# Side-chain changes in an antibody Fv against a DjlA-type protein

The target is the co-chaperone DjlA N-terminal domain-containing protein of Urechidicola croceus: MLNTLTLDINFYQALGSLYYAIASCDSKVRKEEYNQLKKIIAQNWLQIDTDKDTENYSAFIIEHTFSLLNNSKENADTCFNDFLIFKQKNPDLFTTEVNQIIWKTSNEIAMSIAGKNKSELILLTKLKLSLI

The starting Fv, numbered sequentially along each chain: VH: QVQLQQSDAELVKPGASVKISCKASGYTFPDPVMHWAKQKPEQGLEWIGYIDINDGETKYNEKFKGKATLTADKSSSTAYMQLNSLTSEDSAVYFCKRRGTPHWGQGTTLTVSS VL: DIQMTQSPASLSVSVGETVTITCRASENVKIYLAWYQQKQGKSPQLLVYATQYLADGVPSRFSGSGSGTQYSLKINSLQSEDFGSYYCQHSYKAPWTFGGGTRLEIK

The predicted pose of the binder on its target:
């Protein structure tokens, strides 16, 4: 369980962009697939915030950003690059522990999308290299 | 979907105690913190406190210390609220709400008859 | 404790109108301000979290804004399903507190 990790809204928005890029790289995300993605995001990110006195917005912000991008049919490659730019500008936020959660969540999202694996594999490979 | 199922409505006499339950179903609790709130008829909401279902840590609104006791059973993913020394002022609907989710229990109506 | 002062306490309006509900915190609650809708006999339903973000499935006619100690919920082109009670709530630190509520009724 992660302790004392302080992450801001921009970090969770960048994660929303990343997960949208992976989920939508070949096709629009259907409502049932989105509901499954919400479960994956919650399972991986709700446990990171240990300040019990405040609300835990991690899942809300990731999901909201994902939904906005999906509704506007944003380009997946652009959203992936937006995440990479954010990571480049904010290297201190991407600790080993954070990167492991990002990688695990990204793979779970890729596995939940039926029928289109080639583009997702390319993005996952690019992501893995960036998290080294 | 995560569902929060609360125990049935209670009708009790002044001076008694009651224990209200809130059980999560659907999937494993990712955030273990459960909040409780009180709503009297035609009135607003009051926050009572929270409990971490995994380690039993609690925090109370000072107004409810001595009135409410929060406990949990980790193995059943159930949170409990005991209300003691009931008076008509305790007649209300009581809600549980899971941290990090939009989900609230359906509410448990407590009526303390005089 | 942080006090939440919500106004107005009630509104009587017609379908199609635009309404604004305000909430003032006794101290800075940063982004940790939510808005809930509550129908008679039902649990609260989240509309807005983190001041300005719509919960999943909430229509775009709802919007939240504010910072520091002043927050607003705006409903454009009110629909018949929007009548009910509205509450602001901060979650910046325990105890979490609610505004006194706003009852929105059909004129």
């Amino acid at each position: 369980m992660l302790n004392t990790l302080t992450l801001d809204i921009n970090f969770y928005q960048a994660l929303g962009s990343l997960y949208y890029a992976i989920a939508s790289c070949d096709s629009k995300v259907r409502k049932e697939e989105y509901n499954q993605l919400k479960k994956i995001i919650a399972q991986n990110w709700l446990q990171i915030d240990t300040d019990k006195d405040t609300e835990n917005y991690s899942a809300f912000i990731i999901e909201h950003t994902f939904s906005l991008l999906n509704n506007s049919k944003e380009n997946a490659d652009t959203c992936f690059n937006d995440f990479l730019i954010f990571k480049q500008k904010n290297p201190d936020l991407f600790t080993t522990e954070v990167n492991q959660i990002i990688w695990k969540t990204s793979n779970e999202i890729a596995m939940s999308i039926a029928g289109k694996n080639k583009s997702e594999l390319i993005l996952l490979t690019k992501l893995k290299l960036s998290l080294i | 979907q995560v569902q929060l199922q609360q125990s049935d409505a209670e009708l009790v006499k002044p001076g008694a105690s009651v224990k209200i339950s809130c059980k999560a179903s659907g999937y494993t609790f990712p955030d273990p913190v459960m909040h409780w709130a009180k709503q009297k008829p035609e009135q607003g909401l009051e926050w009572i406190g929270y409990i971490d279902i995994n380690d039993g840590e609690t925090k109370y609104n000072e107004k409810f210390k001595g009135k409410a006791t929060l406990t949990a059973d980790k193995s059943s993913s159930t949170a409990y609220m005991q209300l003691n020394s009931l008076t008509s002022e305790d007649s209300a609907v009581y809600f549980c709400k899971r941290r990090g989710t939009p989900h609230w229990g359906q509410g448990t109506t407590l009526t303390v008859s005089s | 404790d942080i006090q939440m002062t919500q106004s107005p306490a009630s509104l009587s309006v017609s379908v199609g109108e635009t309404v604004t509900i305000t909430c003032r915190a006794s101290e800075n609650v940063k982004i940790y301000l939510a808005w809930y809708q509550q129908k008679q006999g039902k649990s609260p339903q989240l509309l807005v979290y983190a001041t300005q973000y719509l919960a999943d499935g909430v229509p775009s006619r709802f919007s939240g804004s504010g910072s520091g100690t002043q927050y607003s919920l705006k409903i454009n082109s009110l629909q018949s399903e929007d009548f009910g009670s509205y509450y602001c709530q901060h979650s910046y630190k325990a105890p979490w507190t609610f505004g006194g509520g706003t009852r929105l009724e059909i004129k």

All structures and effects on binding are computed, not measured, and reflect how a structure prediction model judges the interface.

## Around the target's D51–N56 loop

The first variant is heavy Y50→F / heavy R99→Y / light Y32→E. Originally, heavy Y50 touches target K52 and hydrogen-bonds to D53, heavy R99 bonds to the target backbone at D49, D51 and T54, and light Y32 rests on target T54 and Y57. The variant is predicted to bind far worse than the start, which remains the running best. No reliable pose emerges, and the loss cannot be assigned to any one change.

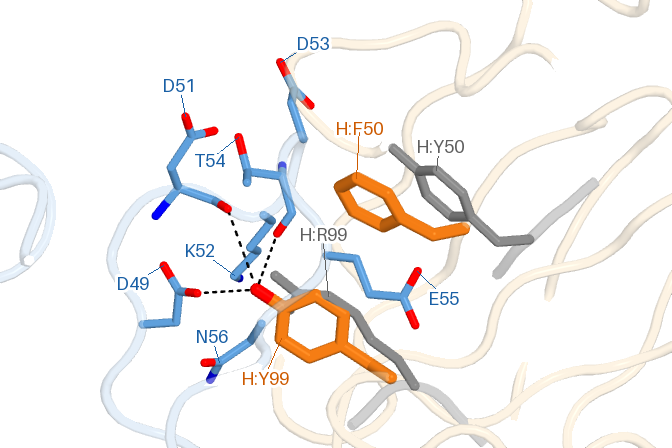
Heavy R99→Y / heavy Y50→F near target D49 and D51–N56, with old side chains gray, new ones orange and target residues blue. Dashes in these pictures mark polar contacts in a single prediction; the text goes by what most predictions agree on, which may be fewer bonds.

Light A94→K replaces an alanine that touches target D53 and shares a backbone hydrogen bond with it. Predicted binding is about the same, so alanine stays. Lysine still meets D53, but the backbone bond disappears and no salt bridge replaces it, suggesting that a nearby opposite charge is not enough.

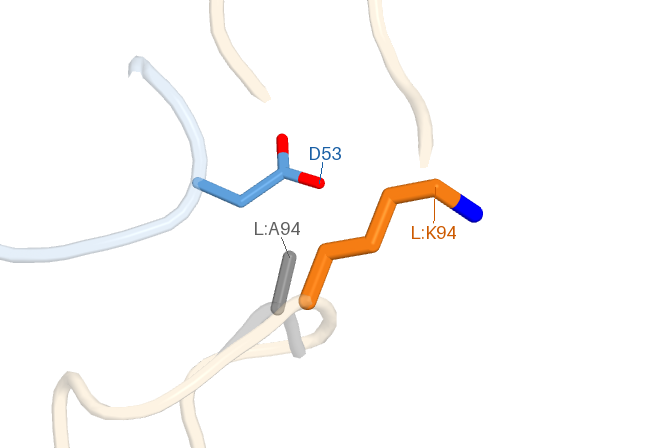
Light A94→K beside target D53.

Heavy D31→S alters a hydrogen-bond partner of target N56. The prediction hardly moves, and the change is dropped. Serine only grazes target L46, so the N56 bond appears dispensable.

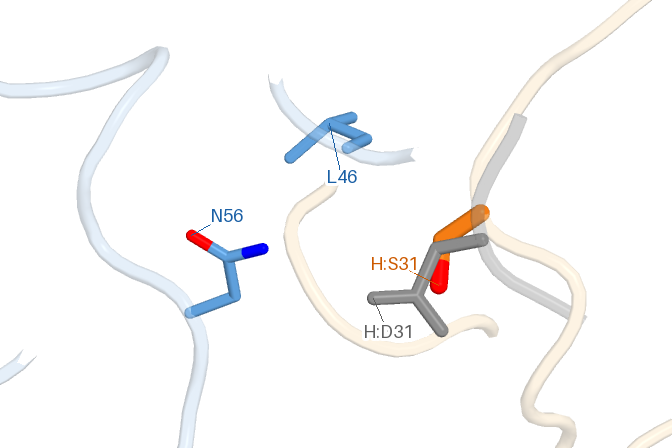
Heavy D31→S with target L46 and N56.

## Where the target's helices meet the loop

In heavy P32→Q / light K30→D / light Y53→F, only the tyrosine starts with steady contacts, hydrogen-bonding to target Q13 and lying against H64. This variant is predicted to bind better and becomes the running best. Light F53 touches target I9 and H64, while the other new residues make no lasting contact. Heavy Y27 and F29 now reach target K39 and L46, and heavy P30 shifts from target L46 to Q47. Either the more hydrophobic ring or a resettled CDR-H1 could be responsible, since no variant separates the changes.

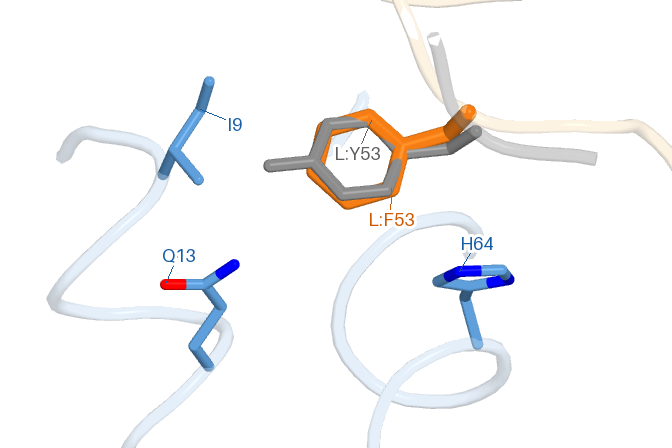
Light Y53→F among target I9, Q13 and H64.

Heavy G100→P replaces a glycine whose backbone hydrogen-bonds to target E55. Modelled binding stays level with the running best, which keeps glycine. Proline contacts target L46, E55 and F60 but lacks that bond, so gain and loss may cancel.

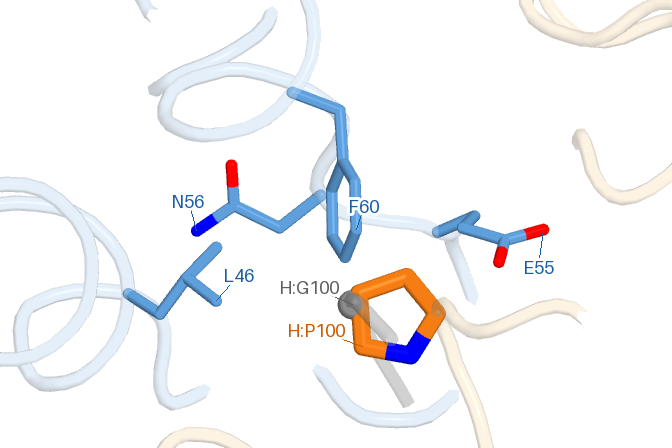
Heavy G100→P near target L46, E55 and F60.

Light Y49→K changes a framework residue that lies against target Y57, F60 and H64 and hydrogen-bonds to the F60 backbone. The variant is predicted to bind far worse and is discarded. Lysine reaches target E55, Y57 and F60, while heavy P102 loses touch with F60. A flexible, charged chain probably substitutes poorly for a ring in this aromatic patch.

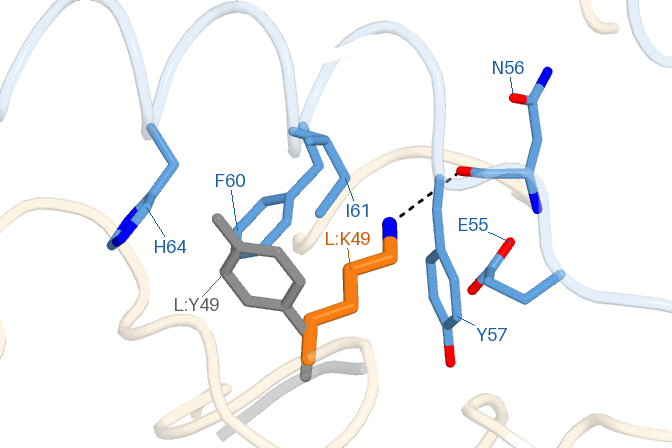
Light Y49→K with target E55, Y57, F60 and H64.

Heavy R99→W replaces an arginine that, in the running best, forms a salt bridge with target D49, bonds to the D51 and T54 backbone, and touches E55 and N56. Predicted binding is worse, and arginine is retained. Tryptophan contacts target L46, D49 and N56 and preserves the T54 bond, but its bulk apparently cannot make up for the lost salt bridge and D51 bond.

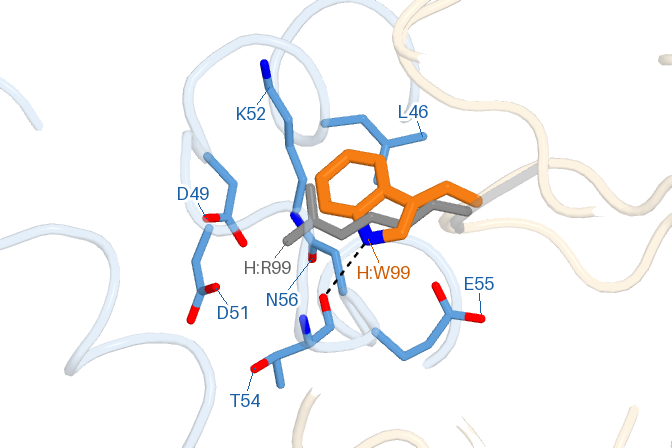
Heavy R99→W among target L46, D49, D51, T54 and N56.

Heavy G100→A adds a methyl group to the residue whose backbone bonds to target E55. The result is predicted to bind better and is carried forward. Alanine reaches target L46 and, unlike proline, keeps the E55 bond. The likely benefit is added hydrophobic contact with the backbone interaction intact, even though light D56 loses its salt bridge to target K38.

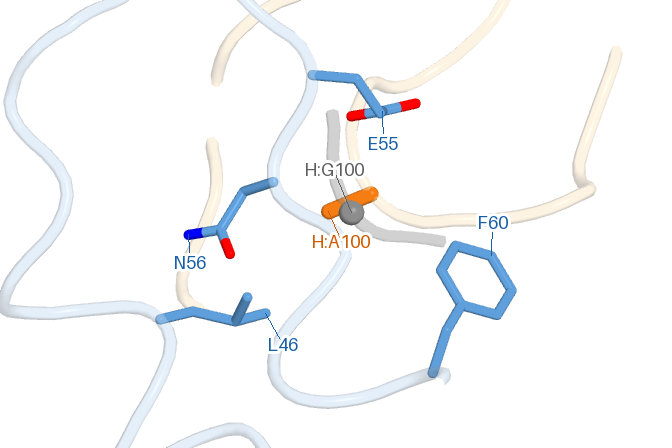
Heavy G100→A near target L46, E55 and F60.

Light Y49→F removes the hydroxyl from a ring that now touches target Y57 and F60 and bonds to the F60 backbone. Predicted binding improves, making this the running best. Phenylalanine contacts target Y57, F60, I61 and H64, and the heavy T28 backbone gains a bond to target Q43. Together with the lysine result, this suggests that the patch favors a nonpolar ring over a polar group.

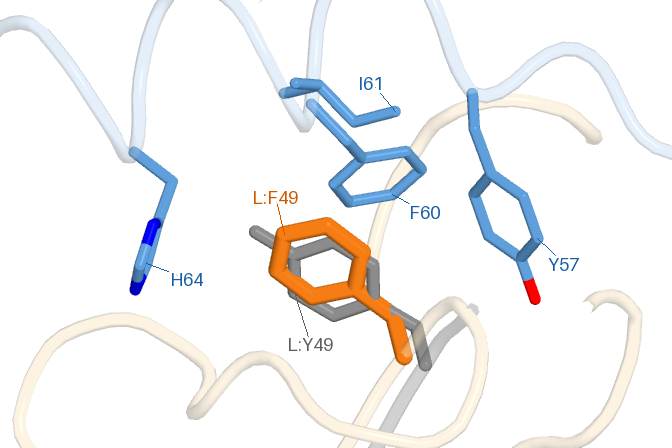
Light Y49→F with target Y57, F60, I61 and H64.

Light A50→Y enlarges a residue that sits against target Y57 and bonds to it through the backbone. The variant is predicted to bind far worse and is set aside. Tyrosine touches target Y57 and I61 and bonds to the Y57 backbone, but heavy T28, F29 and P30 lose contacts with target Q43, L46 and A42. The larger ring may tilt the target away from CDR-H1.

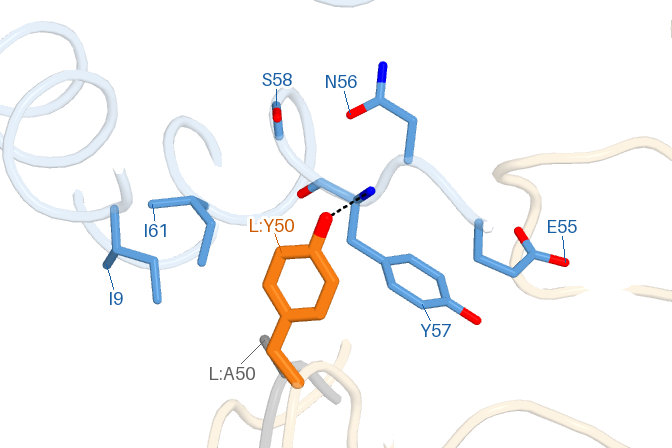
Light A50→Y near target I9, Y57 and I61.

## From target K52 to Y57

Heavy D55→N neutralizes a salt-bridge partner of target K52. The computed outcome is essentially unchanged, and aspartate stays. Asparagine only brushes K52, but heavy D52 and E57 still pair with that lysine and probably suffice.

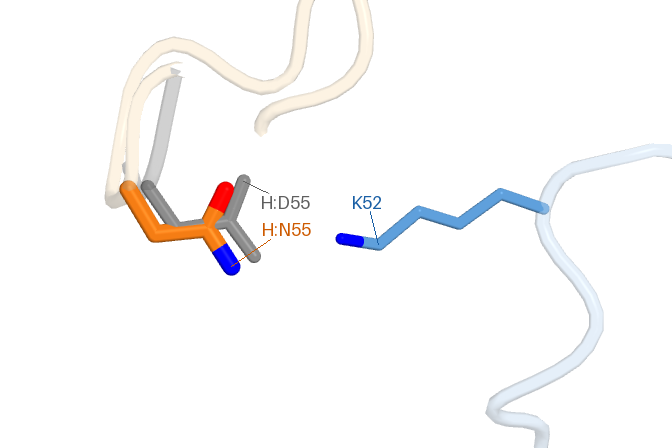
Heavy D55→N beside target K52.

Light L33→R / light A34→L / light K93→I alters residues with only glancing contacts, the first two with target Y57 and the third with target D53 and T54. Predicted binding is far worse, and none is kept. Light R33 has no stable contact, light L34 presses on target Y57, and light I93 skims target D53, while the light A50 bond to Y57 disappears. Crowding near Y57 or a charge at the normally buried light position 33 could contribute, but the effects cannot be separated.

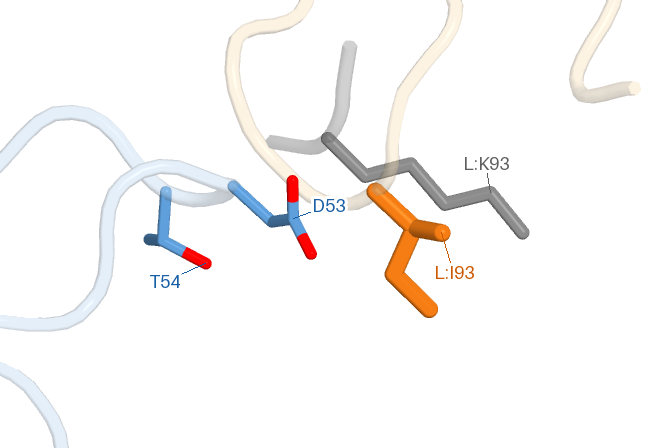
Light K93→I with target D53 and T54.

Light A34→S adds a hydroxyl to a side chain just within reach of target Y57. This variant is predicted to bind worse, so alanine remains. Serine and light S91 both gain hydrogen bonds to Y57, but heavy K97 loses its salt bridge to target E55. The new bonds may come at the expense of a more useful polar arrangement.

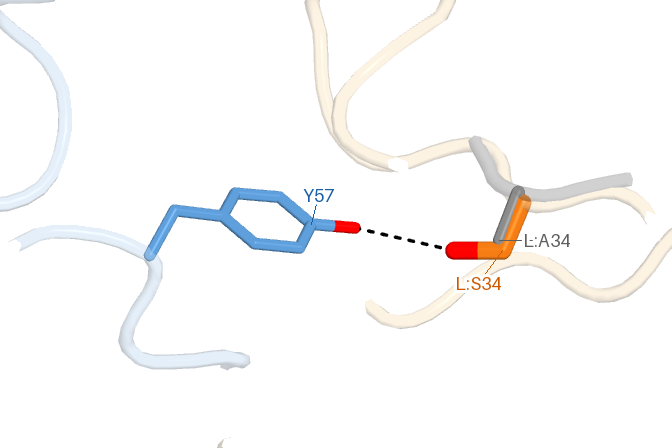
Light A34→S beside target Y57.

Heavy R99→P replaces the arginine that bonds to the target backbone at D51 and T54 and lies against E55. Modelled binding weakens, and the change is rejected. Proline scarcely reaches E55, the backbone bonds vanish, and the heavy K97 salt bridge is lost. As with tryptophan, arginine's reach and hydrogen-bond donors seem hard to replace.

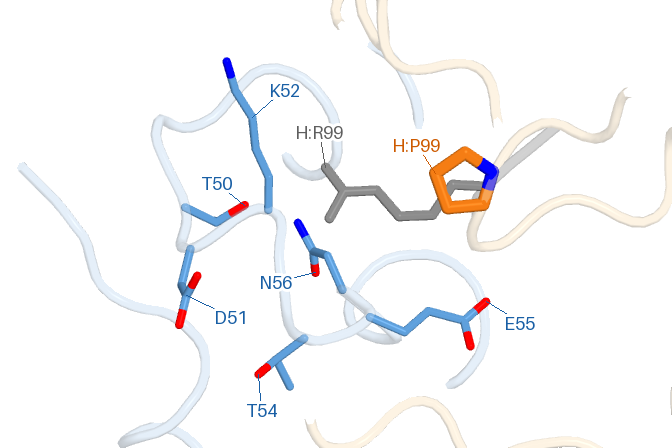
Heavy R99→P near target D51, T54 and E55.

## The CDR-L1 edge

Light I31→Y exchanges an isoleucine that touches target I9. The variant is predicted to bind about as well as the running best and is not adopted. Tyrosine finds no steady partner, which suggests that this I9 contact contributes little.

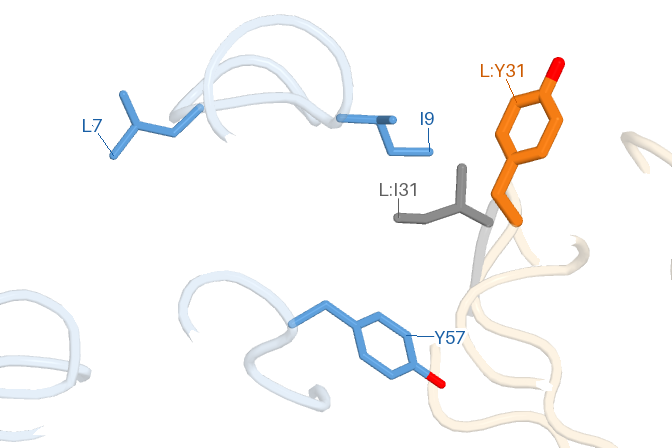
Light I31→Y with target L7, I9 and Y57.

Light Y32→S shortens a side chain that spans target T54, E55 and Y57. Binding is predicted to be worse, and tyrosine stays. Serine makes only faint contact with T54 and Y57, and light A50 loses its bond to target Y57. The ring probably both covers the loop and helps position Y57.

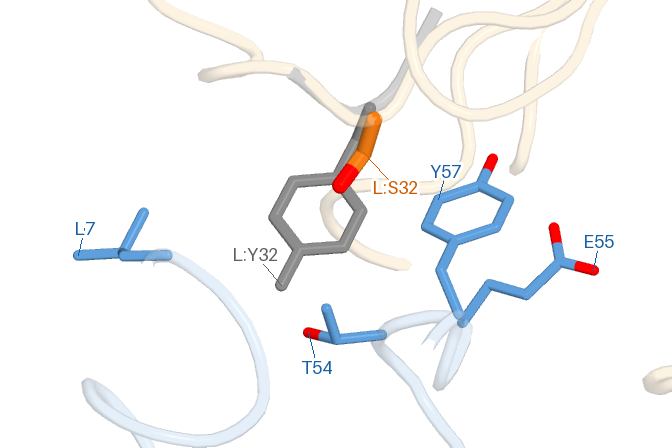
Light Y32→S near target T54, E55 and Y57.

## The whole interface

The overall best design carries heavy P32→Q / heavy G100→A / light K30→D / light Y49→F / light Y53→F. It is predicted to bind far better than the start, with a confidently modelled interface.

Its sequence is: VH: QVQLQQSDAELVKPGASVKISCKASGYTFPDQVMHWAKQKPEQGLEWIGYIDINDGETKYNEKFKGKATLTADKSSSTAYMQLNSLTSEDSAVYFCKRRATPHWGQGTTLTVSS VL: DIQMTQSPASLSVSVGETVTITCRASENVDIYLAWYQQKQGKSPQLLVFATQFLADGVPSRFSGSGSGTQYSLKINSLQSEDFGSYYCQHSYKAPWTFGGGTRLEIK

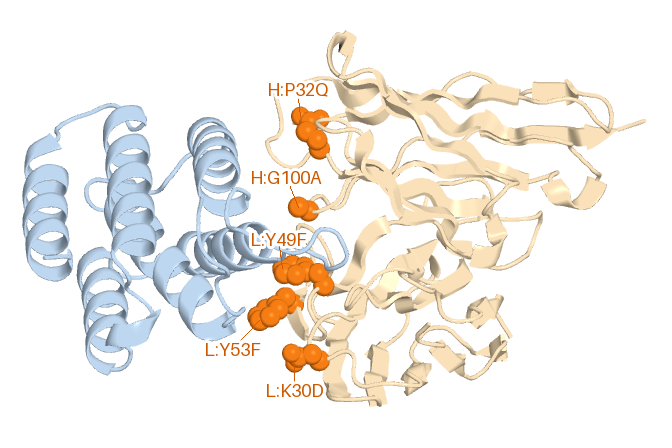
The final complex, with the target pale blue, the binder pale orange and side chains that differ from the start as orange spheres.

At the target's loop, the predictions favor specific polar partners: arginine at heavy 99 for the D51 and T54 backbone, with an aromatic ring alongside at light 32. The best design also keeps acidic residues around target K52, lysines at heavy 59 and 97 for target D53 and E55, and heavy Y50 and light W96 against the loop. Of this latter group, only heavy D55 is tested alone, and its charge appears optional.

At the helices, the predictions favor nonpolar contact: phenylalanine at light 49 for target Y57, F60, I61 and H64, and alanine at heavy 100 to reach target L46 while preserving the E55 bond. Light F53 and the broader CDR-H1 contact along target K39–Q47 are supported only as part of a combined change. The predictions argue against lysine at light 49, bulk at light 50, a larger or more polar residue at light 34, and the loss of heavy R99 or the light Y32 ring.